The starting design was an antibody Fv modelled against a bacterial (S)-ureidoglycine aminohydrolase cupin domain-containing protein. All structures and outcomes here were computed rather than measured, with each effect judged by comparing predicted interfaces.

Target: MNVKIPSVAGAANIDLKPIGQRDGADQGDPQVSAHTISNDGSIHVGVWECTPGGWPIVDRGDTEVASIVSGKGVITDADGAEQALVPGSVVTLPKGWSGRWDITETLRKVYVIVA

Starting design: VH: QVQLQESGAELVRPGASVKLSCKASGYSFIGSFINWVKQRPGQGLEWIGNINLESGSTNYNQKFKDKATLTVDKSSNTAYIQLSSPTSEDSAVYYCTRKEGAIYYWGQGTTLTVSA VL: DIQLTQSPALMSASPGEKVTMTCSASSSVGFVYWYQQKPRSSPKPWIYLTDDLVSGVPARFSGSGSGTSYSLTISSMEAEDAATYYCQQNVGVPKTFGGGTKLELK

HC and LC mark the binder's heavy and light chains, each numbered sequentially rather than by an antibody scheme. Residues without either label belong to the target.

The Fv sat across a set of target strands and their adjoining loops. HC Lys99 formed a salt bridge with Glu82, while HC Tyr104 and LC Tyr33 hydrogen-bonded to it. LC Asp51 and LC Asp52 paired with Lys72. HC Phe33 lay over the turn from Ala78 to Gly80, and HC Phe29 rested against Asp26 and Gln27.

## Round 1

HC Y27F/N50D with LC G30K was predicted to fall far below the starting design. HC Tyr27 and LC Gly30 had made no lasting target contact, and HC Asn50 only grazed Asp79 and Gly80. An acid beside Asp79 may have been repelled, but the variant could not be placed reliably, and no single change can be blamed.

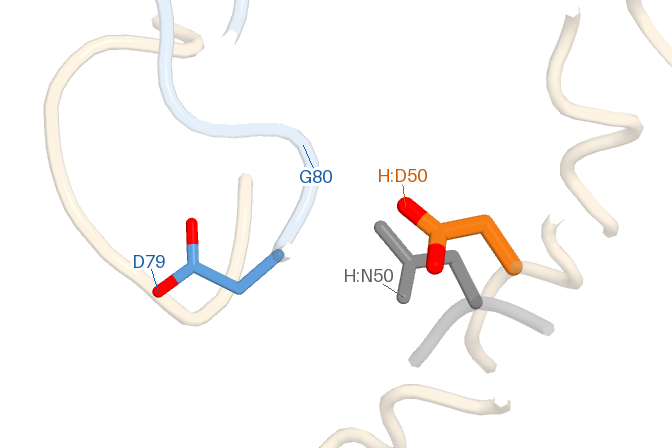
HC N50D is shown with target Asp79 and Gly80, with the old side chain gray, the new one orange and target residues blue. These views use one predicted model apiece and draw its polar contacts as dashes; a bond that most other predictions lack is treated as absent in the text.

## Round 2

The LC D52R variant was expected to bind much more weakly. LC Asp52 had formed a salt bridge with Lys72, despite lying near the like-charged Glu105. No dependable pose emerged with arginine, probably because it replaced that attraction with a positive charge facing the lysine.

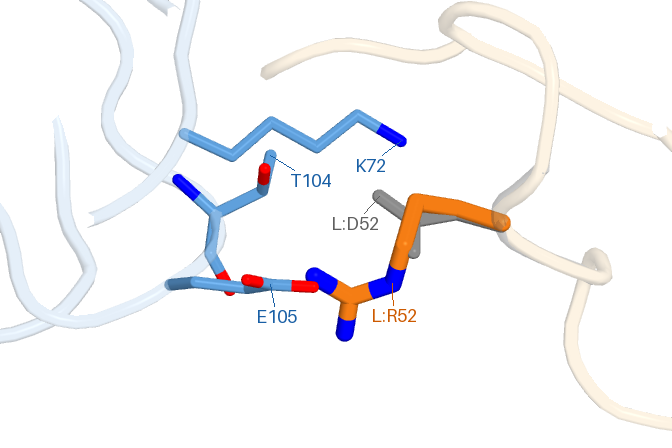
LC D52R, laid onto the earlier design's pose, is shown with target Lys72, Thr104 and Glu105.

## Round 3

With HC N50H/G101A and LC Y48H, predicted affinity was lowered. HC His50 gained a hydrogen bond to the Asp79 backbone, HC Ala101 only brushed Gln27 and Asp102 as glycine had, and LC His48 kept the tyrosine's contact with Thr104. LC Phe31 lost its packing on Val74, but the contacts offer no clear explanation.

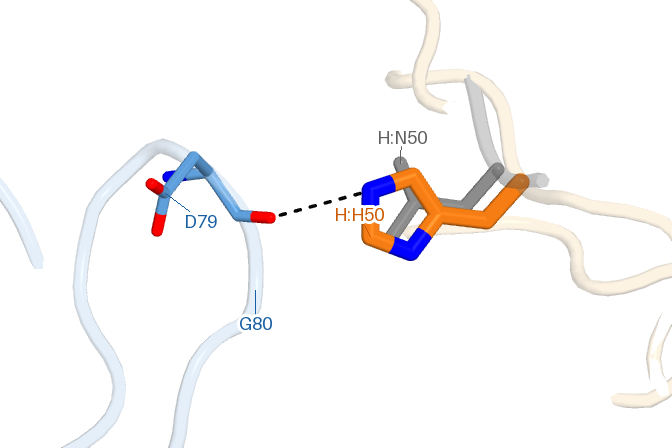
HC N50H is shown with target Asp79 and Gly80.

## Round 4

The prediction for HC G31L/N52Q/L53I placed it far above the starting design. None of the three original residues had held a steady contact. HC Leu31 now packed against Ser98, Gly99 and Arg100, and neighbouring HC Ile30 reached Pro56. The longer HC Gln52 hydrogen-bonded to the Ala78 backbone, while HC Ile53 stayed clear of the target.

The wider footprint plausibly outweighed a lost contact between LC Phe31 and Val74, though the credit cannot be divided. All three changes were carried forward as the working design.

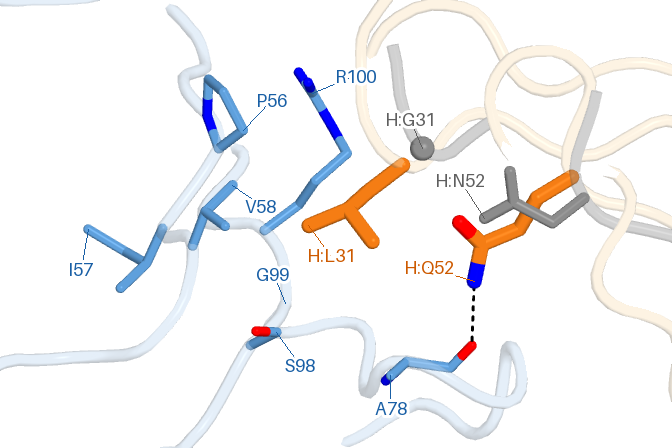
HC G31L/N52Q is shown with target Pro56, Ala78, Ser98, Gly99 and Arg100.

## Round 5

All told, HC N59R was modelled to bind more weakly than the working design. Arginine gained a salt bridge with Asp79 but gave up the asparagine's hydrogen bond to that residue's backbone. HC Asn50 and HC Gln52 also lost their bonds to the backbones of Asp79 and Ala78. One charge pair apparently could not pay for disturbing the short polar contacts around this turn.

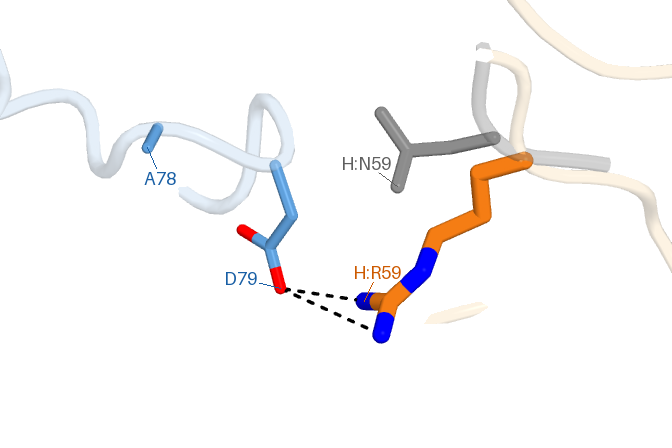
HC N59R is shown with target Ala78 and Asp79.

## Round 6

For HC E100R with LC L49I/N90I, expected affinity dropped sharply. HC Glu100 had only skimmed Gln27, but LC Leu49 and LC Asn90 made backbone hydrogen bonds to Lys72 and Glu82 and packed against them. Isoleucine branches close to the backbone and might have crowded either bond. With three changes and no trustworthy pose, that remains conjecture.

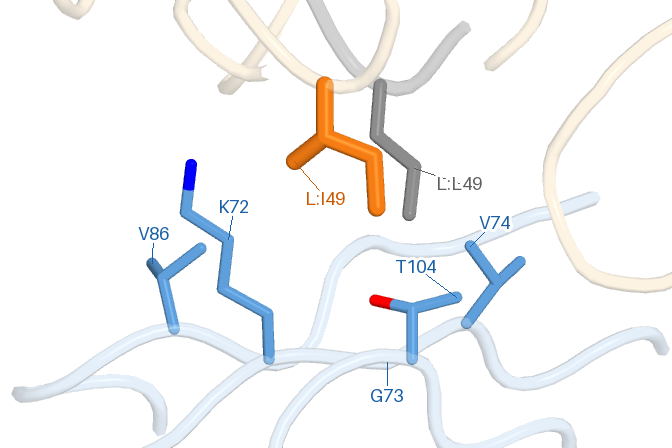
LC L49I is shown with target Lys72, Gly73, Val74 and Thr104.

## Round 7

LC N90D/V93I/K95S came out far below the working design in the prediction, and its position on the target was uncertain. LC Asn90 had lain against Glu82, LC Val93 had grazed Ala81, and LC Lys95 had hydrogen-bonded to the Gly80 backbone. Adding an acid beside Glu82 and removing the lysine could both have hurt on this acidic stretch.

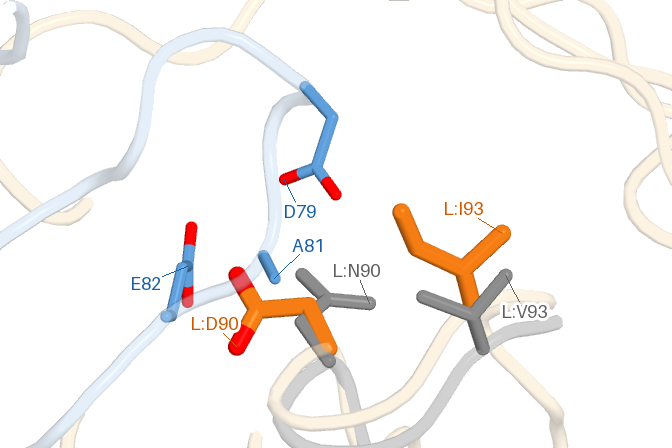
LC N90D/V93I, laid onto the earlier design's pose, is shown with target Asp79, Ala81 and Glu82.

## Round 8

The LC Y33F variant was computed to bind far more weakly. Removing just the hydroxyl ended the hydrogen bond to Glu82 and left the ring scarcely touching it. HC Gln52 also lost its bond to Ala78. A carboxylate enclosed by a binder needs donors to replace water, which likely explains the cost of so small a change.

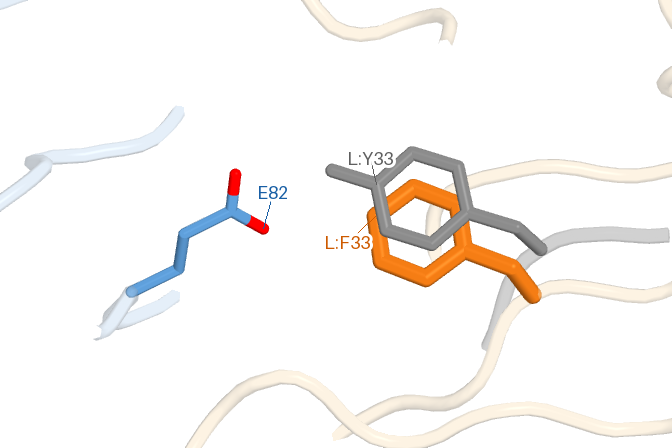
LC Y33F is shown with target Glu82.

## Round 9

HC F33I raised the predicted affinity. Phenylalanine had covered Ala78, Asp79 and Gly80, whereas isoleucine packed only on Asp79, and HC Asn59 stopped packing there. Across the interface, LC Phe31 moved from Glu82 and Gln83 onto Lys72, Val74 and Val86. The smaller side chain may have let the Fv settle so that this ring found a more hydrophobic seat. The change joined the working design.

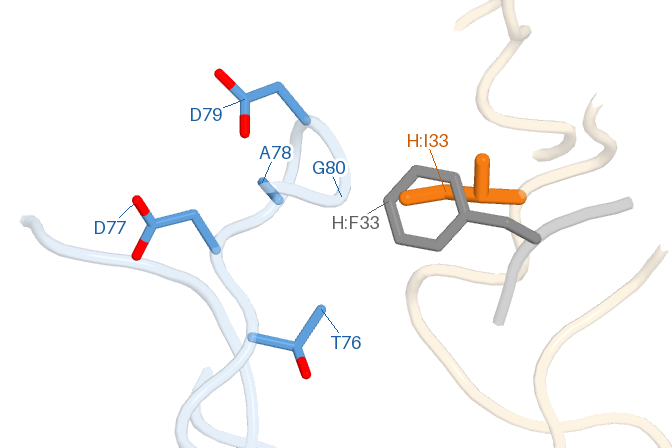
HC F33I is shown with target Ala78, Asp79 and Gly80.

## Round 10

Prediction put HC F29M with LC Y33D/L49F far below the working design. HC Met29 kept contact with Asp26 and added Gln27, but LC Asp33 lost the tyrosine's hold on Glu82. LC Phe49 touched only Gly73, giving up the leucine's backbone bond to Lys72 and its packing on Lys72, Val74 and Thr104. LC Phe31 also left Lys72 and Val86. The missing Glu82 donor echoed round 8, although its share here is unknown.

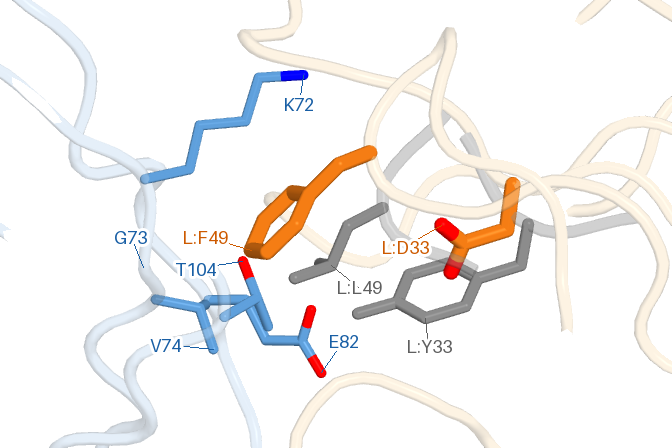
LC Y33D/L49F is shown with target Lys72, Gly73, Val74, Glu82 and Thr104.

## Round 11

Overall, HC F29E/I33S/N50S was expected to bind much more weakly. HC Glu29 formed a salt bridge with Arg100 but sat near the acidic Asp102. Neither serine held on to the target, so the packing of HC Ile33 and the hydrogen bond of HC Asn50 at Asp79 both disappeared. LC Phe31 slid back to Glu82 and Gln83. Serine may simply have been too short, though the changes were not separated.

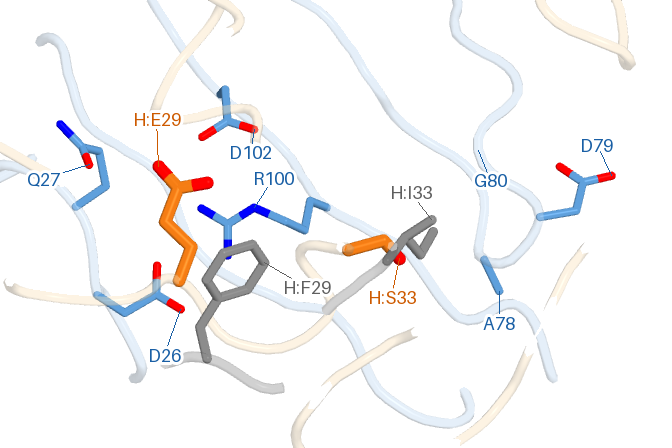
HC F29E/I33S is shown with target Asp26, Gln27, Asp79, Arg100 and Asp102.

## Round 12

LC N90S left predicted affinity essentially unchanged and was not kept. Serine preserved both the packing on Glu82 and the backbone-to-backbone hydrogen bond, which does not use the side chain. HC Lys99 and LC Phe31 gained packing on Glu82, perhaps offsetting the ring's lost contacts with Lys72 and Val86.

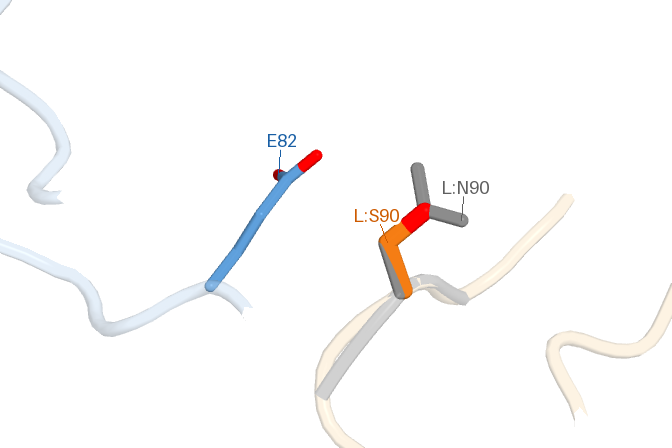
LC N90S is shown with target Glu82.

## Round 13

In the prediction, LC V91L stood about level with the working design, which stayed as it was. Valine had grazed Glu82, and leucine merely extended that light touch to Ala81 and Gln83. The extra carbon seemed to find nothing to pack into.

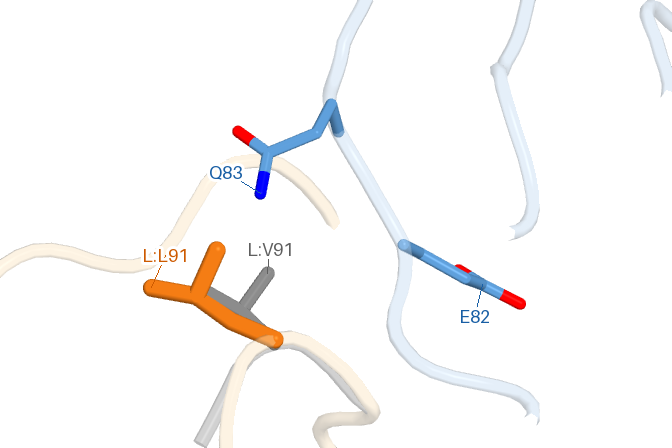
LC V91L is shown with target Glu82 and Gln83.

## Round 14

The LC D51E variant was modelled to bind far more weakly. The salt bridge with Lys72 survived, but LC Phe31 lost Lys72 and Val74 while gaining Gln83, and HC Ile33 came off Asp79. Accommodating the longer acid may have shifted the Fv away from its earlier fit.

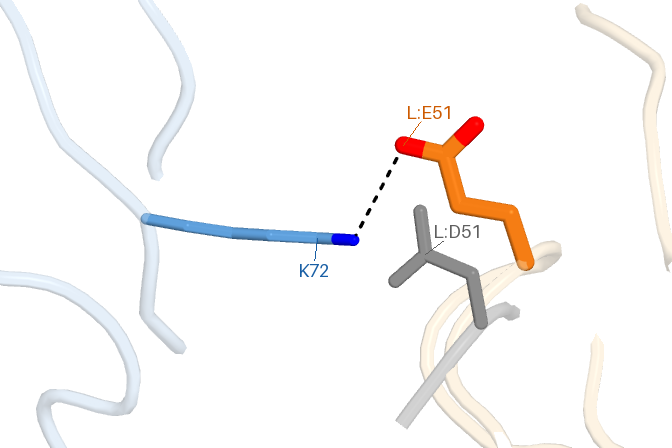
LC D51E is shown with target Lys72.

## Round 15

With HC F29H, expected affinity was about the same, and the change was not adopted. Phenylalanine had packed on Asp26, while histidine only brushed Asp26 and Arg100, and HC Leu31 lost contact with Ser98. These peripheral contacts appeared to contribute little.

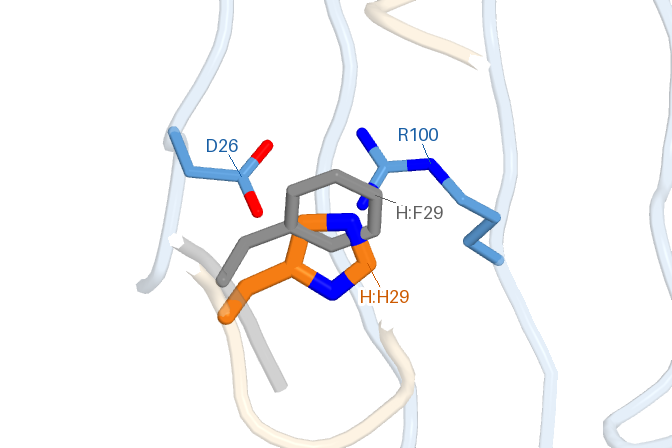
HC F29H is shown with target Asp26 and Arg100.

## The resulting design

The best design came from round 9 and carried HC G31L/F33I/N52Q/L53I with an unchanged LC. It had a confidently modelled interface and was predicted to bind far better than the start.

Final design: VH: QVQLQESGAELVRPGASVKLSCKASGYSFILSIINWVKQRPGQGLEWIGNIQIESGSTNYNQKFKDKATLTVDKSSNTAYIQLSSPTSEDSAVYYCTRKEGAIYYWGQGTTLTVSA VL: DIQLTQSPALMSASPGEKVTMTCSASSSVGFVYWYQQKPRSSPKPWIYLTDDLVSGVPARFSGSGSGTSYSLTISSMEAEDAATYYCQQNVGVPKTFGGGTKLELK

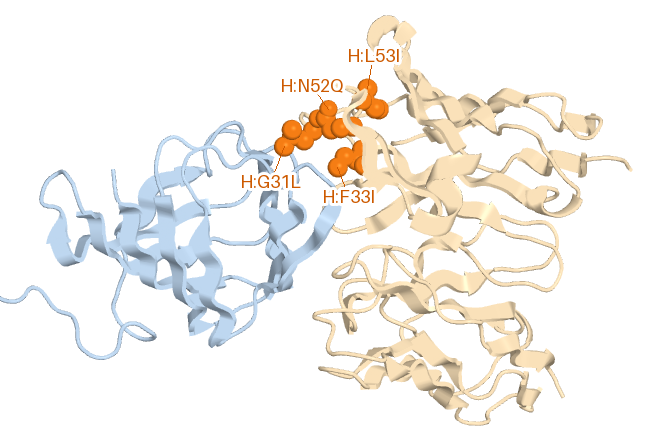
The whole final complex is shown with the target pale blue, the binder pale orange and the side chains that differ from the start as orange spheres.

## What the target wants

The predictions favored surrounding Glu82 with hydrogen-bond donors: HC Lys99, which also bonded to Thr76, HC Tyr104 and, most clearly, LC Tyr33. LC position 90 added a backbone bond with either asparagine or serine. At Lys72 they favored short acids at LC positions 51 and 52, flanked by the hydrophobic LC Leu49 and LC Phe31 over Val74.

The Asp79 turn suited a medium-sized hydrophobic residue at HC position 33, with neutral polar side chains such as HC Asn50 nearby to meet its backbone. HC Ile30 and HC Leu31 extended the packing to Pro56, Ser98 and Gly99, although the leucine was only tested alongside other changes.

The predictions argued against removing the LC Tyr33 hydroxyl, lengthening LC Asp51, placing a positive charge at LC position 52, or trading backbone hydrogen bonds at the turn for a salt bridge with Asp79.